Student: A lone phenylalanine sits in the largely hydrophobic patch where this nanobody meets a bacterial endonuclease. Here are the sequences, numbered consecutively along each chain rather than by an antibody scheme.

Target: MVRHLTVLGLEILGVNVRVGRFEIDIVAREGEVIVVVEVRTRGAGSYVRALDSVTPQKRMRVRRAGTCLWRQRFSRMPGVERMRFDIAAVSFGPDGRVEIEHVRAAF

Starting nanobody: QVQLVESGGGLVQAGGSLRLSCAASESIKFSLLLGWFRQAPGPEREFVATIIPVGDETYYRNSVKGRFTISRDNAKNTVYLQMNNMKPEDTAVYYCAAFFITSAGLSVANAYWGQGTQVTVSS

Here is the predicted structure of the unmutated complex.
Amino acid sequence: MVRHLTVLGLEILGVNVRVGRFEIDIVAREGEVIVVVEVRTRGAGSYVRALDSVTPQKRMRVRRAGTCLWRQRFSRMPGVERMRFDIAAVSFGPDGRVEIEHVRAAF
Amino acid sequence: QVQLVESGGGLVQAGGSLRLSCAASESIKFSLLLGWFRQAPGPEREFVATIIPVGDETYYRNSVKGRFTISRDNAKNTVYLQMNNMKPEDTAVYYCAAFFITSAGLSVANAYWGQGTQVTVSS
């Protein structure tokens, strides 16, 4: 049983983080890496993979928001070396199942 | 360590209402997914109502849609389930759950569950 989010190696820094006029779903830290997570939801019967659920245009907007956040908050922070963009897809099945697909470094 | 404690279960007549509360020992606003699950006869817990803190999006299983409402109070670290127009098939042990993203990339394996609270709907 995991005791704390930091013990899991991923520290959540914020949810619905505003950066100018952009919004980032989740900002987290994994060691020396700032992790930007785009959260997607998928309905029952969806066969769309997490990677395919985020359009190229959305990926570009998230990358731009992440770059802005990096410049504003993290580029001068000791111990932080780079940024990564992940996708977390949450699926709700008609039988009451919940599934999460987490793709590291998705874009 | 996250601890979740459910309250509000009990016996109710068909057509009646109950409100479940789940108090968390840690901030729930940083969870990927919060929700209420139930275990009726069978091997698996099924979701009843969930909320994703990102965007405050809510999801309900079809059989409770329009009758149940999930909500949260981040200041009190509490999630609620308002259950209206209850039916005998809603009889189950109801569990509160919080799911966090982990470095392992699977994330559901790190769900925290409460002890459960019995809800019984008499006809």

Tutor: That is the target's F92, contacted by binder L33, F47, T50, I52 and Y59. All structures and outcomes here are model predictions, and experiments might disagree.

Student: What does I101→L do in the binder's CDR3?

Tutor: Predicted binding is essentially unchanged, so the starting design stays. Isoleucine contacts target L10, while leucine reaches V37, exchanging one hydrophobic partner for another.

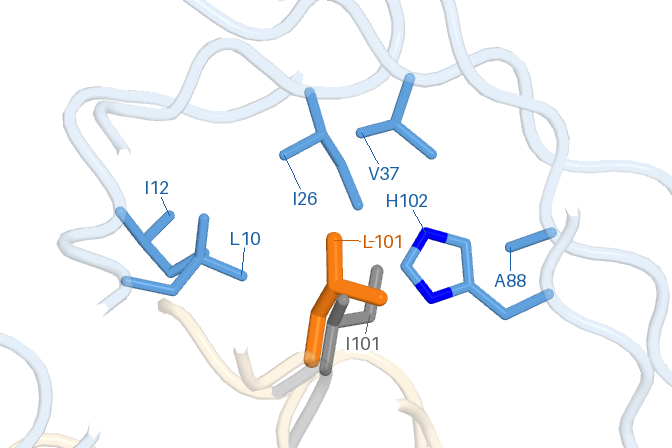
I101→L near target L10 and V37, with the old side chain gray, the new one orange and target residues blue. Here and below, any dashes link polar atoms that lie close in one sampled model; a bond that most other predictions lack is treated as absent in the text.

Student: And T50→W in CDR2?

Tutor: It is expected to be a weaker binder. Threonine rests against target F92, but with tryptophan the complex cannot be placed reliably. The large ring may not fit there.

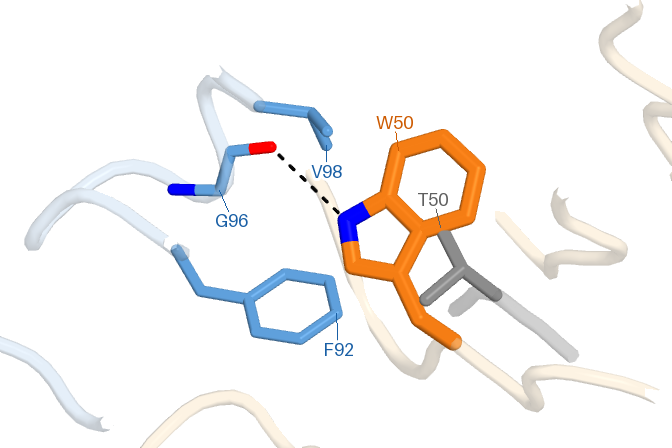
T50→W beside target F92, G96 and V98.

Student: How about L32→G + N110→Y + Y112→K?

Tutor: A large predicted loss, with no dependable pose. Binder L32, in CDR1, lies against target V39 and V90, while the two CDR3 residues lack steady contacts. Removing that hydrophobic side chain could matter, but the swaps are not separated.

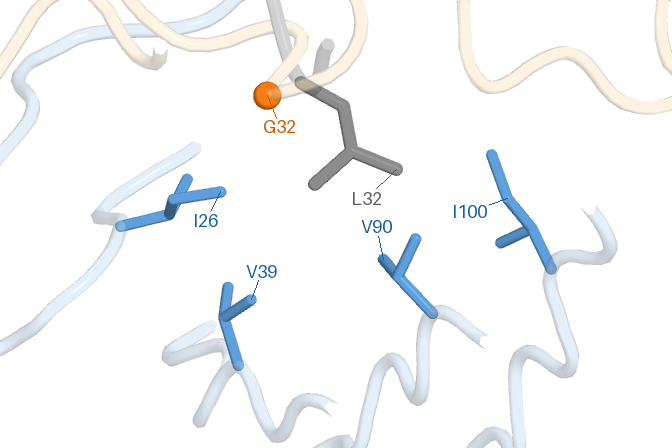
L32→G overlaid on the earlier pose, near target V39 and V90.

Student: What about L32→Y + I52→D + A111→Y?

Tutor: This underperforms badly in silico, and its placement is uncertain. Binder I52 contacts target T41 and F92, where aspartate could mean burying a charge. Tyrosine might also crowd position 32, while A111 has no steady contact to lose.

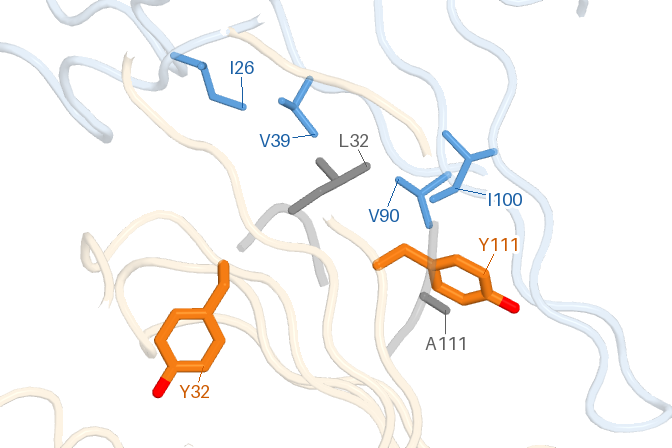
L32→Y and A111→Y overlaid on the earlier pose, with target V39, V90 and I100.

Student: And I101→K + L106→R in CDR3?

Tutor: Predicted binding is sharply reduced, and no clear pose emerges. Binder L106 only grazes target I100, whereas I101 sits against L10. Lysine among nonpolar neighbors is the likelier problem, though that is an inference.

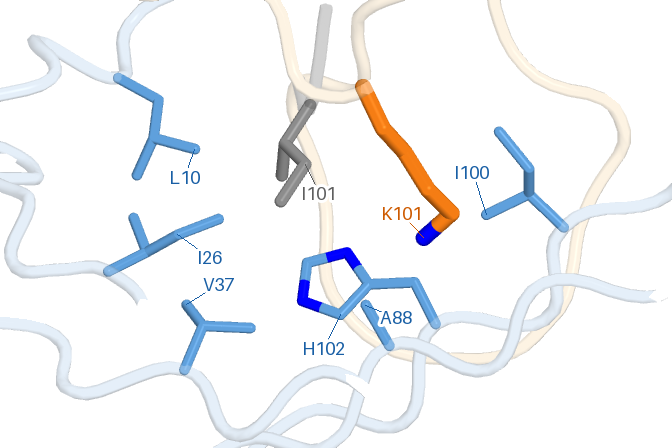
I101→K overlaid on the earlier pose, near target L10, I26 and V37.

Student: What happens with S103→D + G105→L + S107→Y?

Tutor: It is expected to be a much weaker binder, without a trustworthy pose. Binder S103 hydrogen-bonds to the backbone of target L8 and, through its own backbone, to R104. G105 and S107 just brush target H102 and I100. Enlarging all three may crowd the loop.

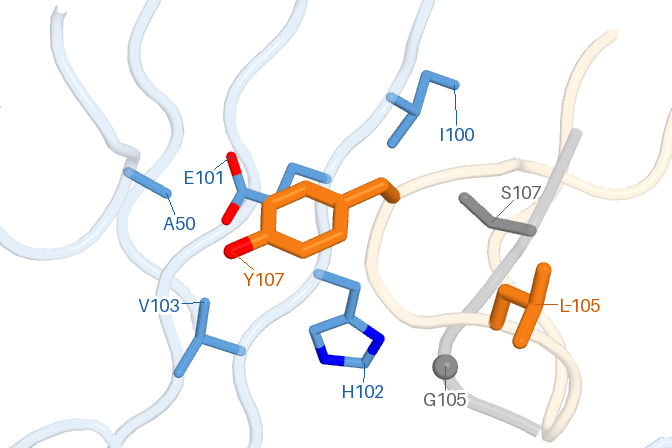
G105→L and S107→Y overlaid on the earlier pose, near target I100 and H102.

Student: How does L32→M + I101→V fare?

Tutor: The predicted loss is large, and the binder finds no convincing position. Both swaps stay hydrophobic, yet they reshape the contacts with target V39, V90 and L10. Shape probably matters as well as hydrophobicity.

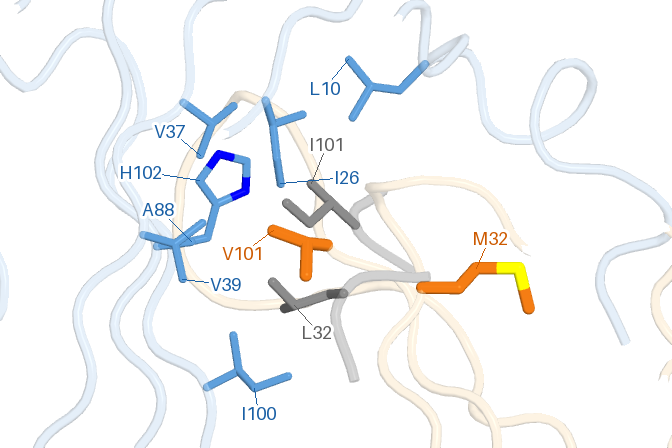
L32→M and I101→V overlaid on the earlier pose, near target L10, V37 and V39.

Student: And S103→L alone?

Tutor: Predicted binding is greatly reduced, with the pose unresolved. Leucine cannot make serine's side-chain hydrogen bond to target L8, and its bulk may obstruct the approach to R104.

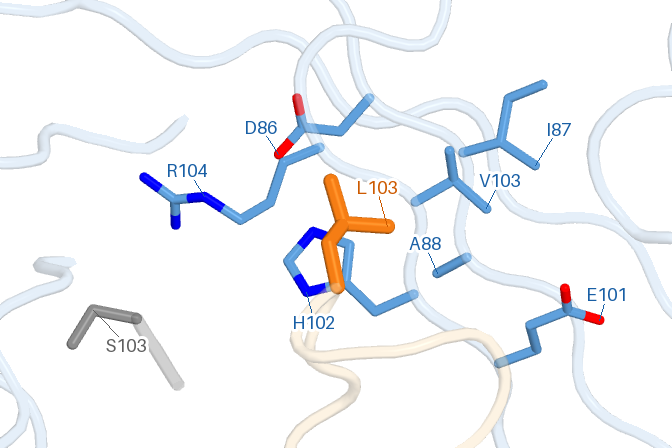
S103→L overlaid on the earlier pose, near target H102 and R104.

Student: What about N110→V?

Tutor: It underperforms heavily in silico and yields no reliable pose. Binder N110 has no steady target contact, so the contacts don't explain this. It might help shape CDR3.

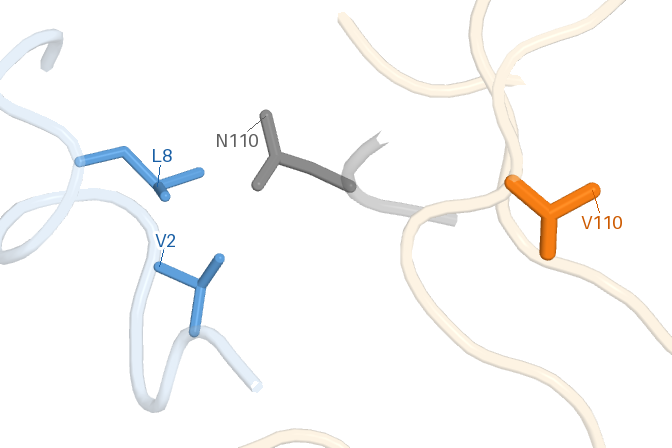
N110→V overlaid on the earlier pose, near target V2 and L8.

Student: And L32→Y + V54→M?

Tutor: Another large predicted loss, again without a clear pose. Binder V54, in CDR2, fits against target D25 and I26, and L32 against V39 and V90. Either bigger side chain could disturb that fit.

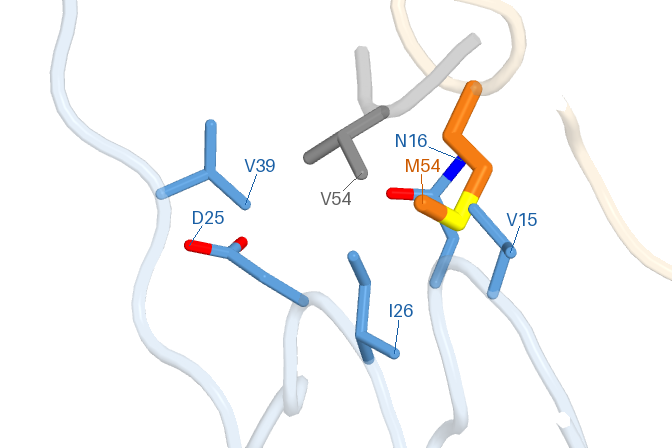
V54→M overlaid on the earlier pose, near target N16, D25 and I26.

Student: What does I101→L + V108→G + A109→V give?

Tutor: Predicted binding is improved, making this the best design so far. The pose shifts: binder L101 meets target V37 and H102 in place of L10, and binder F30 gains V15. Position 108 gives up a faint contact with target I100, and neither it nor 109 touches steadily. Since I101→L alone is neutral, the other swaps seem to contribute, perhaps by reshaping the loop.

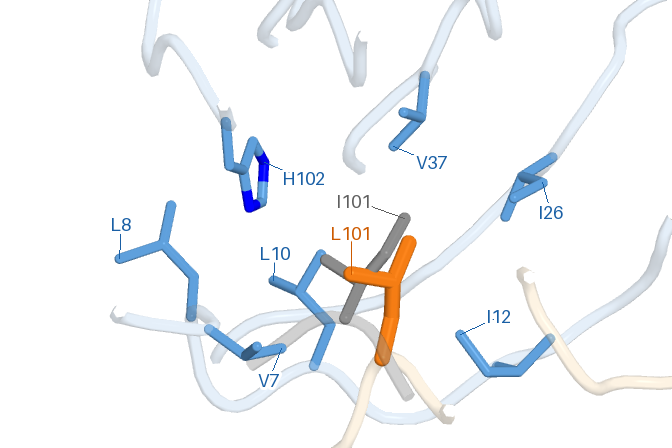
I101→L near target L10, V37 and H102.

Student: On that design, what about F30→Y + L33→A + I52→Y?

Tutor: It is expected to be a far weaker binder, and its pose is doubtful. Binder F30 contacts target I12 and V15, L33 contacts V90 and F92, and I52 contacts T41 and V90. Alanine may leave a gap and Y52 may crowd, but no swap is isolated.

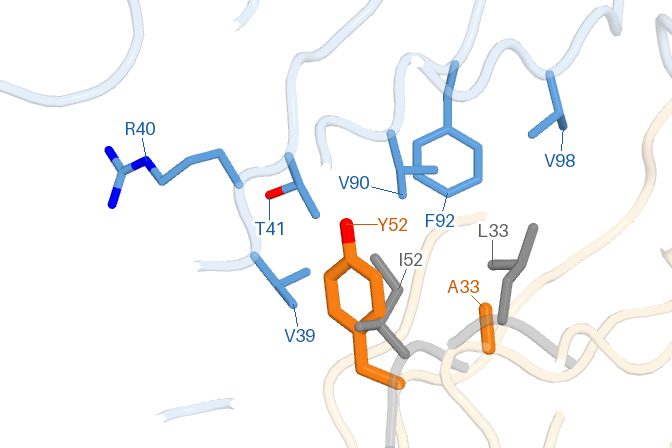
L33→A and I52→Y overlaid on the earlier pose, near target T41, V90 and F92.

Student: And G55→N in CDR2?

Tutor: It outperforms the best design so far in silico and replaces it. Glycine skims target N16, and asparagine makes no steady contact. However, neighboring binder V54 gains a backbone hydrogen bond to N16 and a contact with V39, suggesting an indirect effect on the loop.

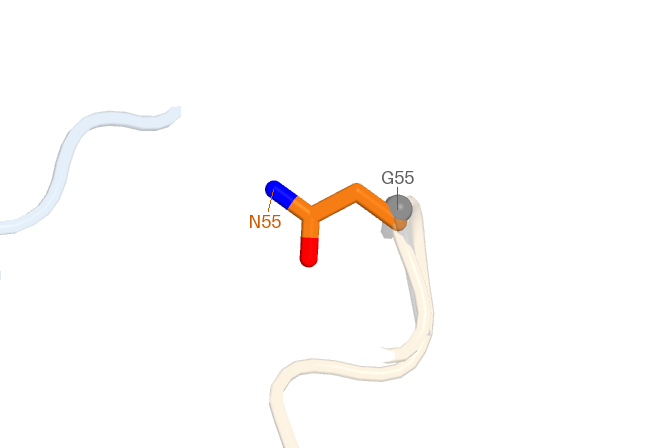
G55→N, with no target residue close enough to be drawn.

Student: With N55 kept, how about L32→F + Y59→F + L101→I?

Tutor: Predicted binding is steeply reduced, leaving no credible pose. Binder L32 nestles against target V39, A88 and I100, and L101 against I26, V37 and H102, so new shapes may fit poorly. Y59→F also removes the hydroxyl that hydrogen-bonds to target T41. Any of these could contribute.

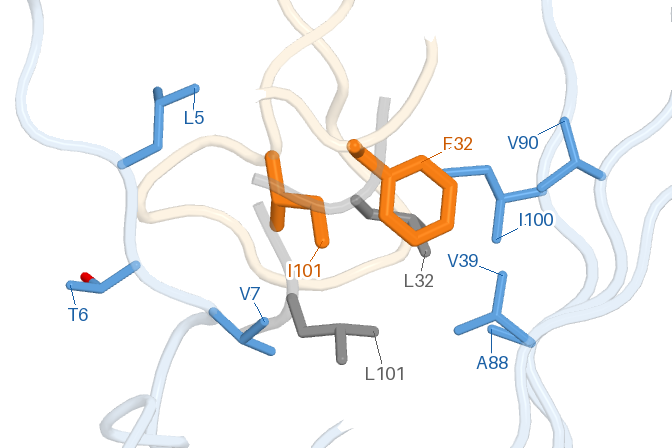
L32→F and L101→I, with target V39, A88 and I100.

Student: And K29→S + P53→T + S103→A?

Tutor: A large predicted loss. Binder positions 29 and 53 still only graze target V15 and N16. S103 contacts target G9 and E30, whereas alanine contacts G9 and L10 and forms a backbone hydrogen bond with L8. The pose shifts, costing binder E44 its salt bridge to target R97 and binder V54 its contact with V15. Those losses may explain the result, whichever swap causes them.

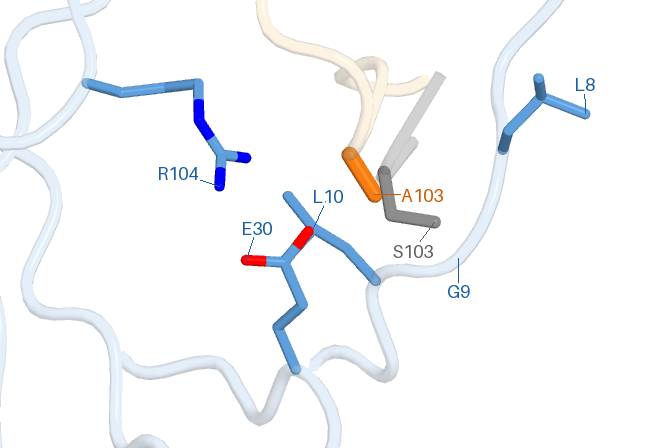
S103→A near target L8, G9, L10 and E30.

Student: What about F30→Y + L106→R?

Tutor: This is expected to be a stronger binder and becomes the best design so far. Binder Y30 keeps target I12 and V15 and adds L5, while position 106 has no steady contact before or after. Binder E26 also gains target L5, and F100 and T102 gain V7. Wider hydrophobic coverage plausibly helps, though neither swap can take sole credit. Both also appear in losing designs, which points to their companions there, or to the different background.

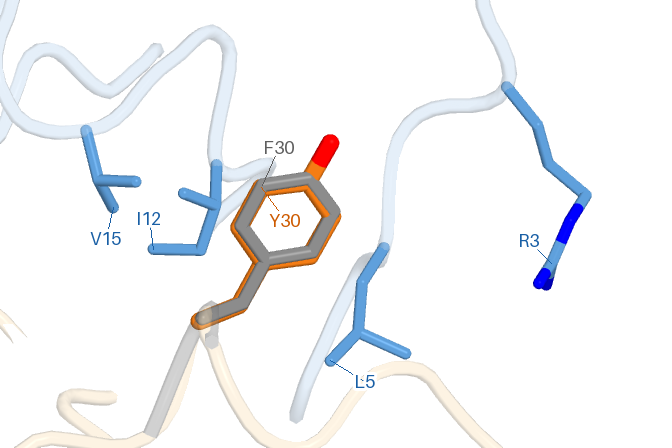
F30→Y near target R3, L5, I12 and V15.

Student: Where does that leave the nanobody?

Tutor: That design is the overall best, carrying F30→Y + G55→N + I101→L + L106→R + V108→G + A109→V. Its predicted binding is greatly improved over the start, and its interface is modelled with confidence.

Final nanobody: QVQLVESGGGLVQAGGSLRLSCAASESIKYSLLLGWFRQAPGPEREFVATIIPVNDETYYRNSVKGRFTISRDNAKNTVYLQMNNMKPEDTAVYYCAAFFLTSAGRSGVNAYWGQGTQVTVSS

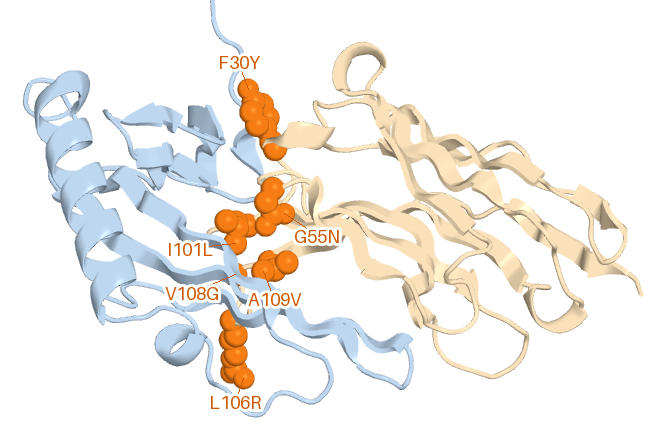
The final complex, with the target pale blue, the binder pale orange and side chains that differ from the start as orange spheres.

Student: So what does this target want from a binder?

Tutor: The predictions favor closely fitting nonpolar side chains over its strands. Binder L32, L33 and I52 gather around target V90, Y30 and F100 cover the L5 region, V54 meets I26 and V39, and L101 meets V37 and H102. Framework F37 and F47 cover target V98, while F47, Y59 and the small T50 lie against F92.

Polar contacts complete the modelled fit. Binder Y59 hydrogen-bonds to target T41, S103 bonds to the L8–G9 backbone and R104, and E26 and E44 form salt bridges with R3 and R97. Loop residues with little direct contact matter too, with asparagine favored at binder positions 55 and 110.

The predictions disfavor tryptophan at 50, leucine at 103 and valine at 110. Replacing L32, or putting a charge at 52 or 101, also looks risky, although that evidence comes only from combined swaps.